Designing an antibody Fv against a relaxase/mobilization nuclease domain-containing protein

The target is a relaxase/mobilization nuclease domain-containing protein from Gammaproteobacteria: MDYLLNKPDDTAQILQGDPRLSQSIADSLYFNNTYTAGCLSFEESDLPEIQKREIMARFEKAMFAGLEPEQYNIAWVQHTDKGRLELNFVIPNVEMTSGKRLQP

The starting Fv, with heavy (HC) and light (LC) chains each numbered sequentially: VH: EVQLVESGGGLVQPGGSLRLSCAASGFSVFINRVHWVRQAPGKGLEWVASIMVIALTEYYADSVKGRFTISADTSKNTAYLQMNSLRAEDTAVYYCARVHRFALDYWGQGTLVTVSS VL: DIQMTQSPSSLSASVGDRVTITCRASQRVDDDNRLAWYQQKPGKAPKLLIYSASTLQSGVPSRFSGSRSGTDFTLTISSLQPEDFATYYCQQSSDGGELTFGQGTKVEIK

Predicted structure:
Amino acid sequence: MDYLLNKPDDTAQILQGDPRLSQSIADSLYFNNTYTAGCLSFEESDLPEIQKREIMARFEKAMFAGLEPEQYNIAWVQHTDKGRLELNFVIPNVEMTSGKRLQP
Amino acid sequence: EVQLVESGGGLVQPGGSLRLSCAASGFSVFINRVHWVRQAPGKGLEWVASIMVIALTEYYADSVKGRFTISADTSKNTAYLQMNSLRAEDTAVYYCARVHRFALDYWGQGTLVTVSS
Amino acid sequence: DIQMTQSPSSLSASVGDRVTITCRASQRVDDDNRLAWYQQKPGKAPKLLIYSASTLQSGVPSRFSGSRSGTDFTLTISSLQPEDFATYYCQQSSDGGELTFGQGTKVEIK
């Protein structure tokens, strides 16, 4: 989590969710491989905020096909410190309503 | 392993149309931008177009705007270049390539398009 | 609308020579990582050598290096090898996701 949030000059920004909560959920799990993390990288230095929300929604629809929003947890953190837009995500590997393993 | 394979090149008359395919493996065209770059015989590299499906963004070089359309089919993990109103100066080998960190780190083998009477 | 002017357009060199190729941007490029170098042999697709102006792509020999001074970018081959006879291109990526290539430098056997 420190890598996601500890960037110079406000180049890390929480866009959606709560990455500290997502980390806490993952840390509470008793099984292996408690979270999934990744990054969407863009050639643009930035995009309109509406477009970012649409991208995150399209990603979640593909990643969590067949699940309702209450069944998963995800946090998104924007990075811009490399001169490009990056949308980083973290997903606890748990289905939230049942507590069973989710492998996105 | 990352791989891109172009197909669909051939001989076509001026004013004709052709559709190129770029089949990708080892990465997703849904979340990664793919570029088309062409090279006329004995000439340098010229960027043509790019697409990133999840962002719904397509970009075109001025030389092809209005004539070429880039698209993708995520279920087949394949990008396409629809080339209409072809001209002799469109004769080239057409490459598709993946961008990573502003650089084209993987390229296909290319497919030849010849526009001639 | 950035143009990349590459020089020289061709050169002849012997195995073991130090070779320098320059690519100049028509406008100041910011300090970001938008410059790459490629090698292309006849009948083959280009191969990435350098990204972010100076970072070696995995598997590329250490005799290749890149540097920047203002709008001038330089590819250096410290000791030319037989397999290095090829055409080299620089490439710049704009903020809008468009790419611009230099016109190429052909390195030939003297």

All structures and binding outcomes described here are computed predictions, not measurements.

1. HC Val99 rests against target Glu43. Does the HC Val99Leu mutant bind more tightly than the running best, here the starting design? No, it is predicted to bind less tightly. Leucine touches the same glutamate, so the contacts do not explain the loss, though its different branching may fit less well.

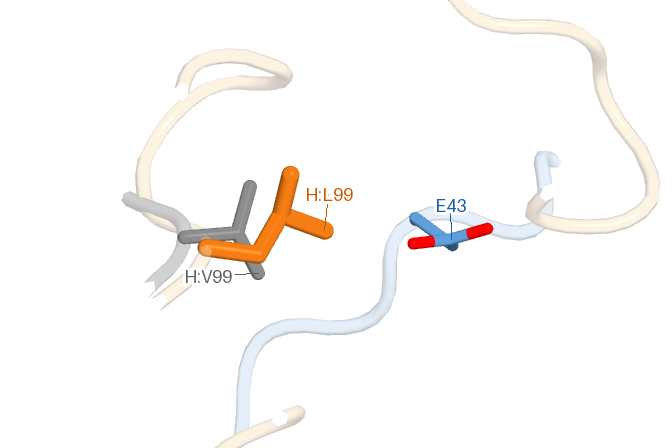
HC Val99Leu beside target Glu43, with the old side chain gray, the new one orange and target residues blue. Each close-up shows one of several predicted models, with close polar atoms joined by dashes; the text goes by what most predictions agree on, which may be fewer bonds.

2. HC Tyr59 touches and hydrogen-bonds to target Glu44, LC Asp32 has no stable contact, and LC Arg34 hydrogen-bonds to the target backbone at Glu43 and Gly83. Could HC Tyr59Ile + LC Asp32Pro + LC Arg34Lys give a tighter hold? No, the predicted hold is much looser. The mutant cannot be placed reliably. Lysine may fail to span both target loops, or proline may distort the binder's loop, but neither change is isolated.

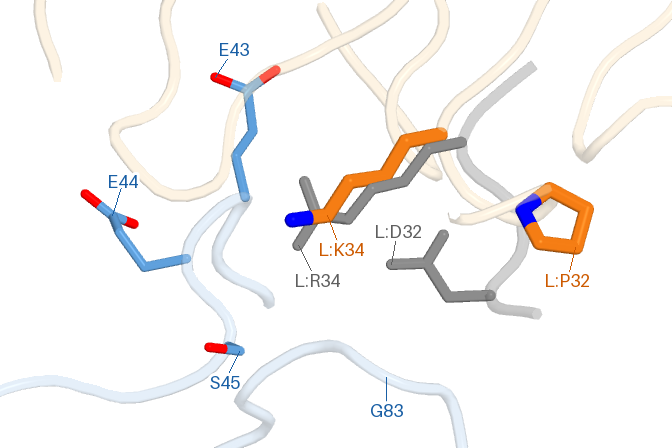
LC Arg34Lys and LC Asp32Pro, with target Glu43, Glu44, Ser45 and Gly83.

3. HC Arg33 forms salt bridges with target Glu43 and Glu44, LC Arg34 bonds to the target backbone, and LC Gly97 grazes target Glu43. Does HC Arg33Lys + LC Arg34Tyr + LC Gly97Leu compromise binding? Yes, predicted binding suffers severely. No dependable arrangement emerges. Removing two arginines plausibly deprives the target's acidic loop of polar partners, although the added leucine could also crowd it.

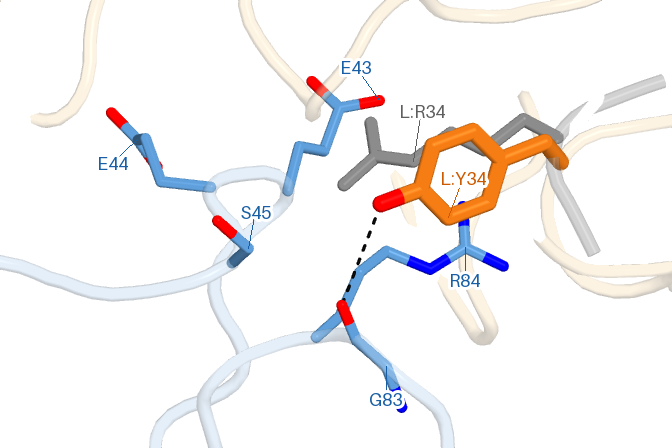
LC Arg34Tyr, with target Glu43, Glu44, Ser45, Gly83 and Arg84.

4. HC Leu56 lies against target Arg58, HC Tyr59 bonds to target Glu44, and LC Arg34 links two target loops. Is HC Leu56Tyr + HC Tyr59His + LC Arg34Leu predicted to improve on the running best? No, it is a step backward. HC Tyr56 gains a hydrogen bond to target Arg58, but HC His59 only brushes target Glu44, and LC Leu34 simply leans on target Arg84. Two backbone hydrogen bonds appear elsewhere, while HC Phe30 leaves target Ala62. Losing the bonds of LC Arg34 may outweigh the gains.

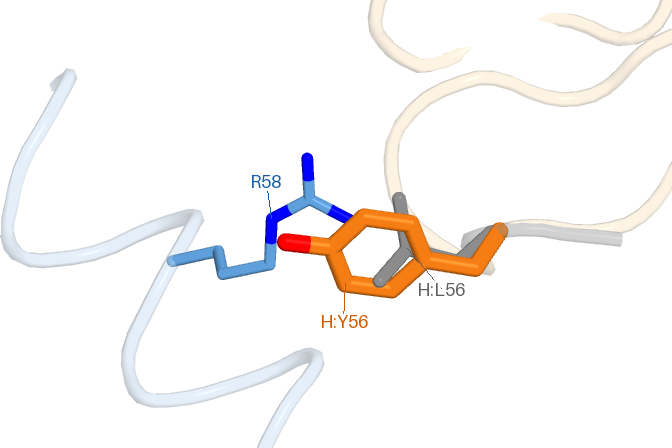
HC Leu56Tyr, with target Arg58.

5. HC Leu56, Tyr59 and Val99 contact target Arg58, Glu44 and Glu43, respectively. Does HC Leu56Glu + HC Tyr59Arg + HC Val99Ile help or hurt? It helps predicted binding, and this mutant becomes the running best. HC Glu56 keeps its packing and adds a salt bridge to target Arg58, HC Arg59 forms one with target Glu44, and HC Ile99 still meets target Glu43. Charge pairing is a likely reason, though each change's share is unknown.

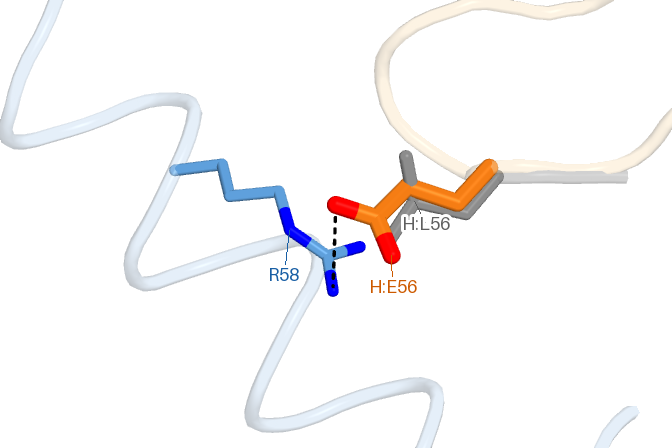
HC Leu56Glu, with target Arg58.

6. LC Ser93 and Leu99 both skim target Glu43. Is LC Ser93Tyr + LC Leu99Val worth synthesizing for tighter binding? No, it is expected to bind far worse. LC Tyr93 presses against and hydrogen-bonds to target Glu43, while LC Val99 has no lasting contact. HC His35 loses its bond to that glutamate, and HC Ala55 loses contact with target Ile55. The large ring may displace existing partners.

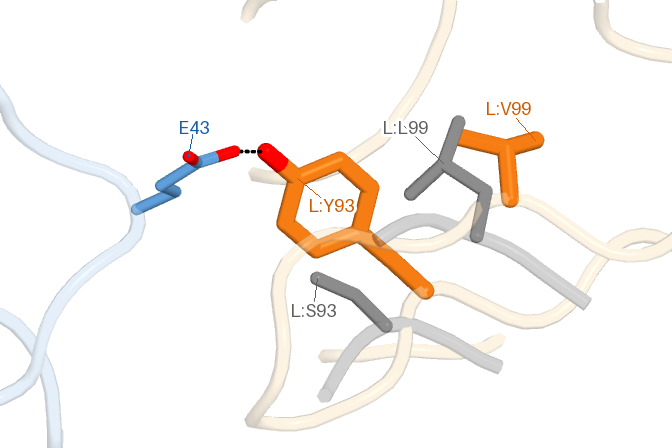
LC Ser93Tyr and LC Leu99Val, with target Glu43.

7. HC Phe30 covers Arg58 and Ala62 on the target helix, and HC Glu56 pairs with that arginine. Does HC Phe30Asp + HC Glu56Gln bind more tightly than the running best? No, it is predicted to bind far less tightly. Its placement is too uncertain to assign contacts. Giving up both aromatic packing and an established salt bridge probably costs more than the new aspartate can supply.

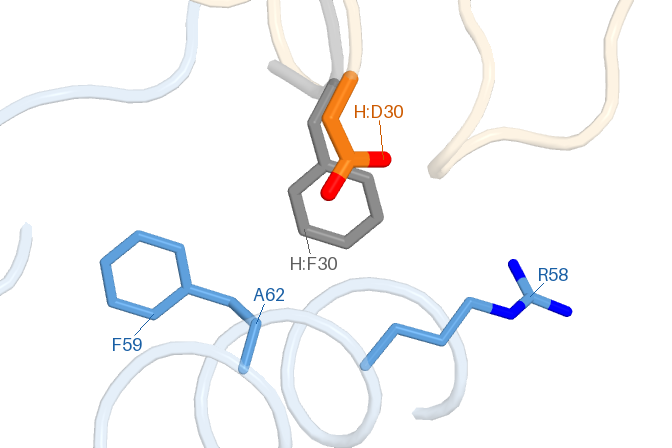
HC Phe30Asp overlaid on the earlier design's pose, with target Arg58, Phe59 and Ala62.

8. HC Ile54 nestles against target Ile55 and Phe59, and HC Ala55 also meets target Ile55. They make backbone hydrogen bonds with target Arg58 and Gln51, respectively, while LC Gly97 grazes target Glu43. Could HC Ile54Trp + HC Ala55His + LC Gly97Lys tighten the hold? No, the computed hold is far looser. There is no trustworthy bound structure, but the larger HC side chains may not fit against the helix.

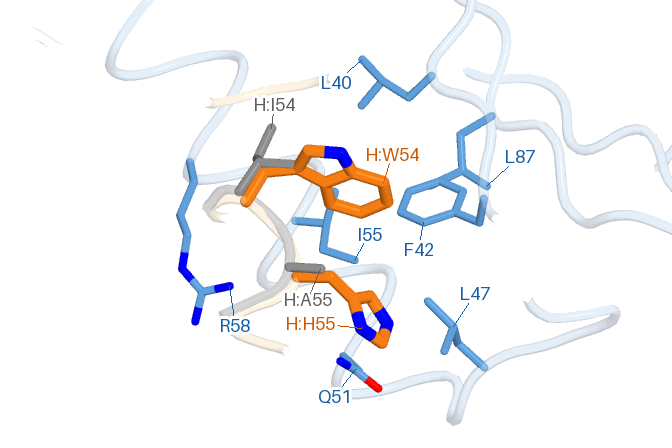
HC Ile54Trp and HC Ala55His overlaid on the earlier design's pose, with target residues including Phe42, Gln51, Ile55 and Arg58.

9. HC Phe30 contacts target Arg58 and Ala62, HC Arg33 forms a salt bridge with target Glu43, and LC Asp31 just reaches target Lys82 and Gly83. Does HC Phe30Trp + HC Arg33Leu + LC Asp31Lys compromise binding? Yes, predicted binding falls sharply. The new contacts cannot be established. Removing a positive charge beside the acidic loop is one plausible cause, and extra bulk against the helix is another.

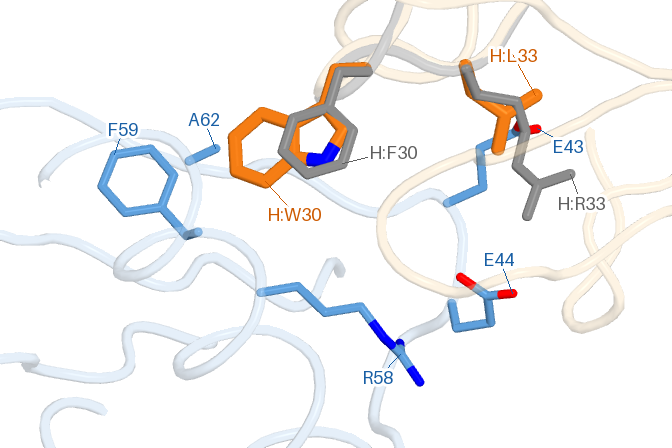
HC Phe30Trp and HC Arg33Leu overlaid on the earlier design's pose, with target Glu43, Glu44, Arg58, Phe59 and Ala62.

10. HC Phe102 sits against target Glu43 and Arg84, and LC Asp95 hydrogen-bonds to the backbone and side chain of target Ser45. Is HC Phe102Tyr + LC Asp95Leu predicted to be an improvement? No, it is a large step backward. HC Tyr102 adds a bond to the backbone of target Glu43 but leaves target Arg84, and LC Leu95 merely skims target Glu44. Leucine's side chain cannot accept hydrogen bonds from the serine, which may explain part of the loss.

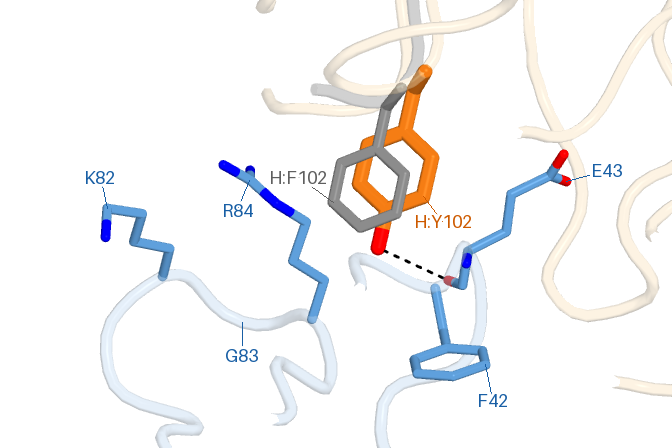
HC Phe102Tyr, with target Phe42, Glu43, Lys82, Gly83 and Arg84.

11. LC Gly97 makes only marginal contact with target Glu43. Does LC Gly97Arg help or hurt? It hurts predicted binding. The arginine lies against target Glu44 without forming a salt bridge. It may therefore add bulk and restrict the loop's backbone with little electrostatic return.

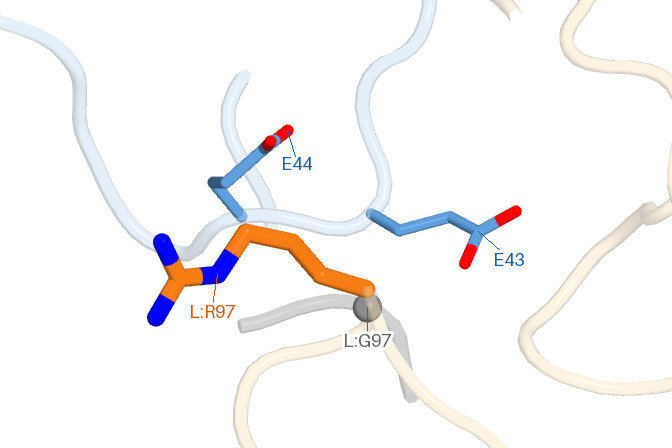
LC Gly97Arg, with target Glu43 and Glu44.

12. HC His35 hydrogen-bonds to target Glu43, and HC Arg59 forms a salt bridge with target Glu44. Is HC His35Lys + HC Arg59Gln worth synthesizing for tighter binding? Yes, it likely is: predicted binding improves, and both changes enter the running best. HC Lys35 forms a salt bridge with target Glu43, which also gains a hydrogen bond from LC Ser93. HC Gln59 has no persistent contact. The new charge pair may be worth more than the lost one, though neither change is tested alone.

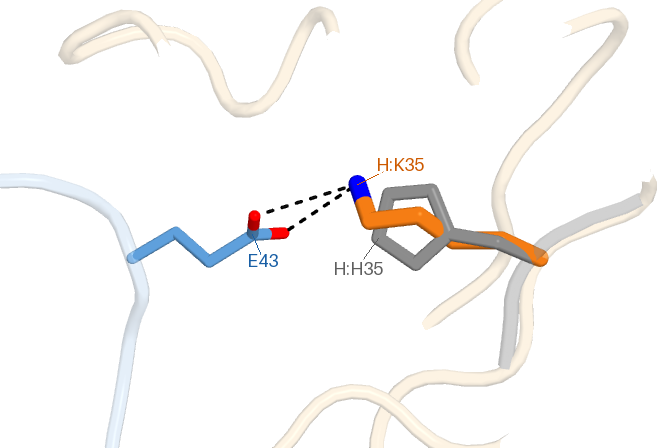
HC His35Lys, with target Glu43.

13. HC Ile54 fits against target Ile55 and Phe59 and makes a backbone bond with target Arg58, while LC Asp31 brushes target Lys82 and Gly83. Does HC Ile54Phe + LC Asp31Ile bind more tightly than the running best? No, its modelled binding is much weaker. The complex has no reliable geometry. As with tryptophan, a ring at HC position 54 may be too bulky, but the LC change could contribute.

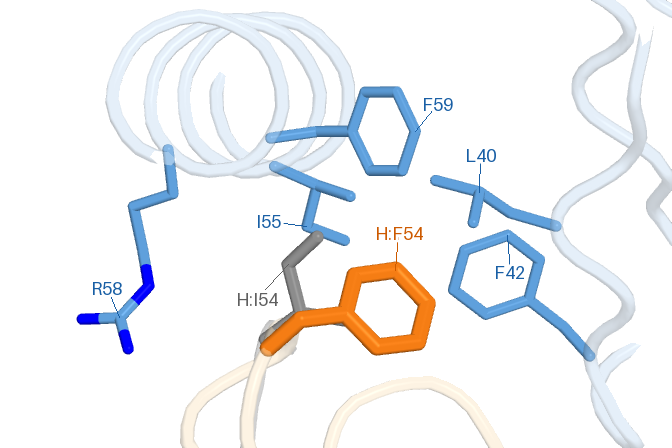
HC Ile54Phe, with target Leu40, Phe42, Ile55, Arg58 and Phe59.

14. The ring of HC Phe102 contacts target Glu43 and Arg84. Could HC Phe102Leu give a tighter hold? Yes, the predicted hold is tighter, and the change joins the running best. Leucine keeps both contacts, although LC Ser93 loses its bond to target Glu43. The contacts alone do not explain the gain; a smaller nonpolar side chain may settle more easily between the target's loops.

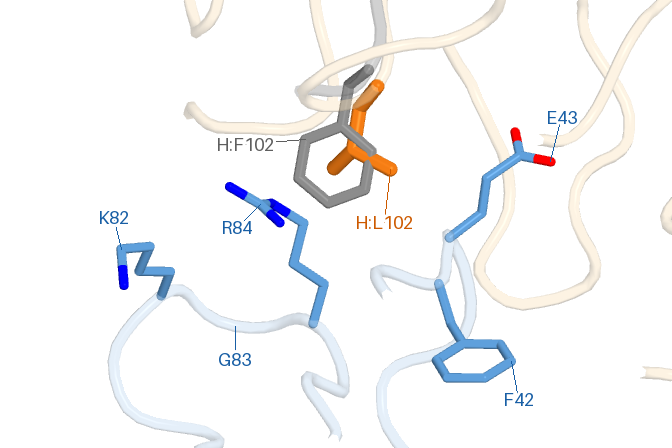
HC Phe102Leu, with target Phe42, Glu43, Lys82, Gly83 and Arg84.

15. HC Met52 touches target Phe42, HC Ile54 meets target Ile55, Arg58 and Phe59, and LC Gly97 grazes target Glu43. Does HC Met52Leu + HC Ile54Val + LC Gly97Ala compromise binding? No, predicted binding roughly matches the running best, which stays unchanged. Both HC replacements preserve their contacts, and LC Ala97 rests on target Glu43. HC Ile31 gains contact with target Phe59, while HC Ala55 loses its bond to target Gln51. These modest shifts may cancel out.

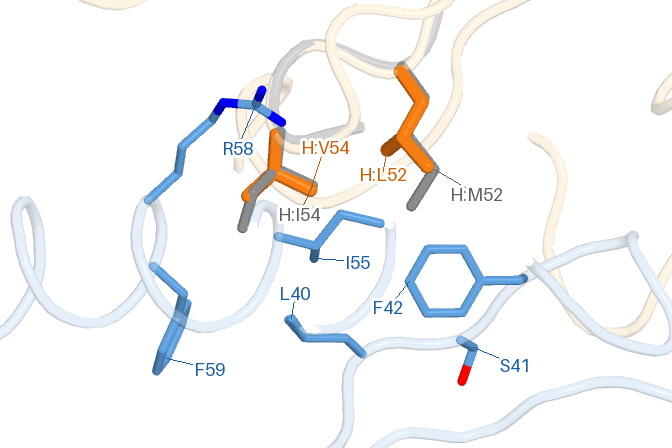
HC Ile54Val and HC Met52Leu, with target residues including Phe42, Ile55, Arg58 and Phe59.

The overall best is mutant 14, which is predicted to bind far better than the start and has a confidently modelled interface. It carries HC His35Lys + Leu56Glu + Tyr59Gln + Val99Ile + Phe102Leu, with the LC unchanged.

Its sequence is: VH: EVQLVESGGGLVQPGGSLRLSCAASGFSVFINRVKWVRQAPGKGLEWVASIMVIAETEQYADSVKGRFTISADTSKNTAYLQMNSLRAEDTAVYYCARIHRLALDYWGQGTLVTVSS VL: DIQMTQSPSSLSASVGDRVTITCRASQRVDDDNRLAWYQQKPGKAPKLLIYSASTLQSGVPSRFSGSRSGTDFTLTISSLQPEDFATYYCQQSSDGGELTFGQGTKVEIK

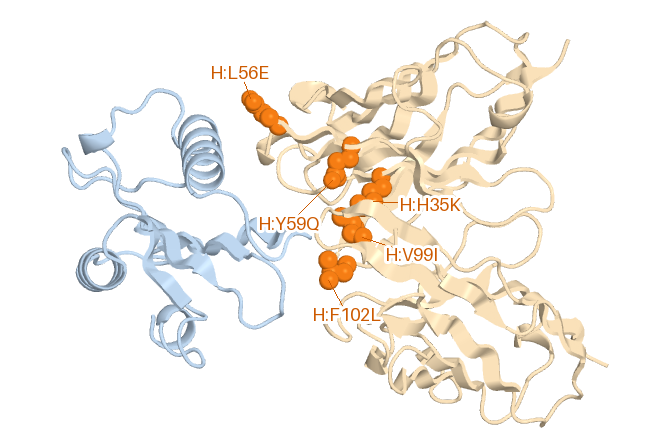
The final complex, with the target pale blue, the binder pale orange and side chains that differ from the start as orange spheres.

The predictions favor well-placed opposite charges: HC Arg33 and Lys35 at the target's Glu43–Glu44 loop, and HC Glu56 beside target Arg58. They also favor keeping LC Arg34 and Asp95, which hydrogen-bond to that loop at the Glu43 backbone and Ser45. Contact from HC position 59 appears dispensable. Because these preferences come from combined changes, individual contributions remain uncertain.

For packing, the predictions favor HC Phe30 and a compact HC Ile54 and Ala55 on the target helix, nonpolar HC Ile31 and Met52 on target Leu40 and Phe42, valine or isoleucine at HC 99, and leucine at HC 102. They disfavor leucine at HC 99 and arginine at LC 97, each tested alone. Less directly, they argue against aromatic rings at HC 54 or LC 93, and against stripping the acidic loop of its main polar partners.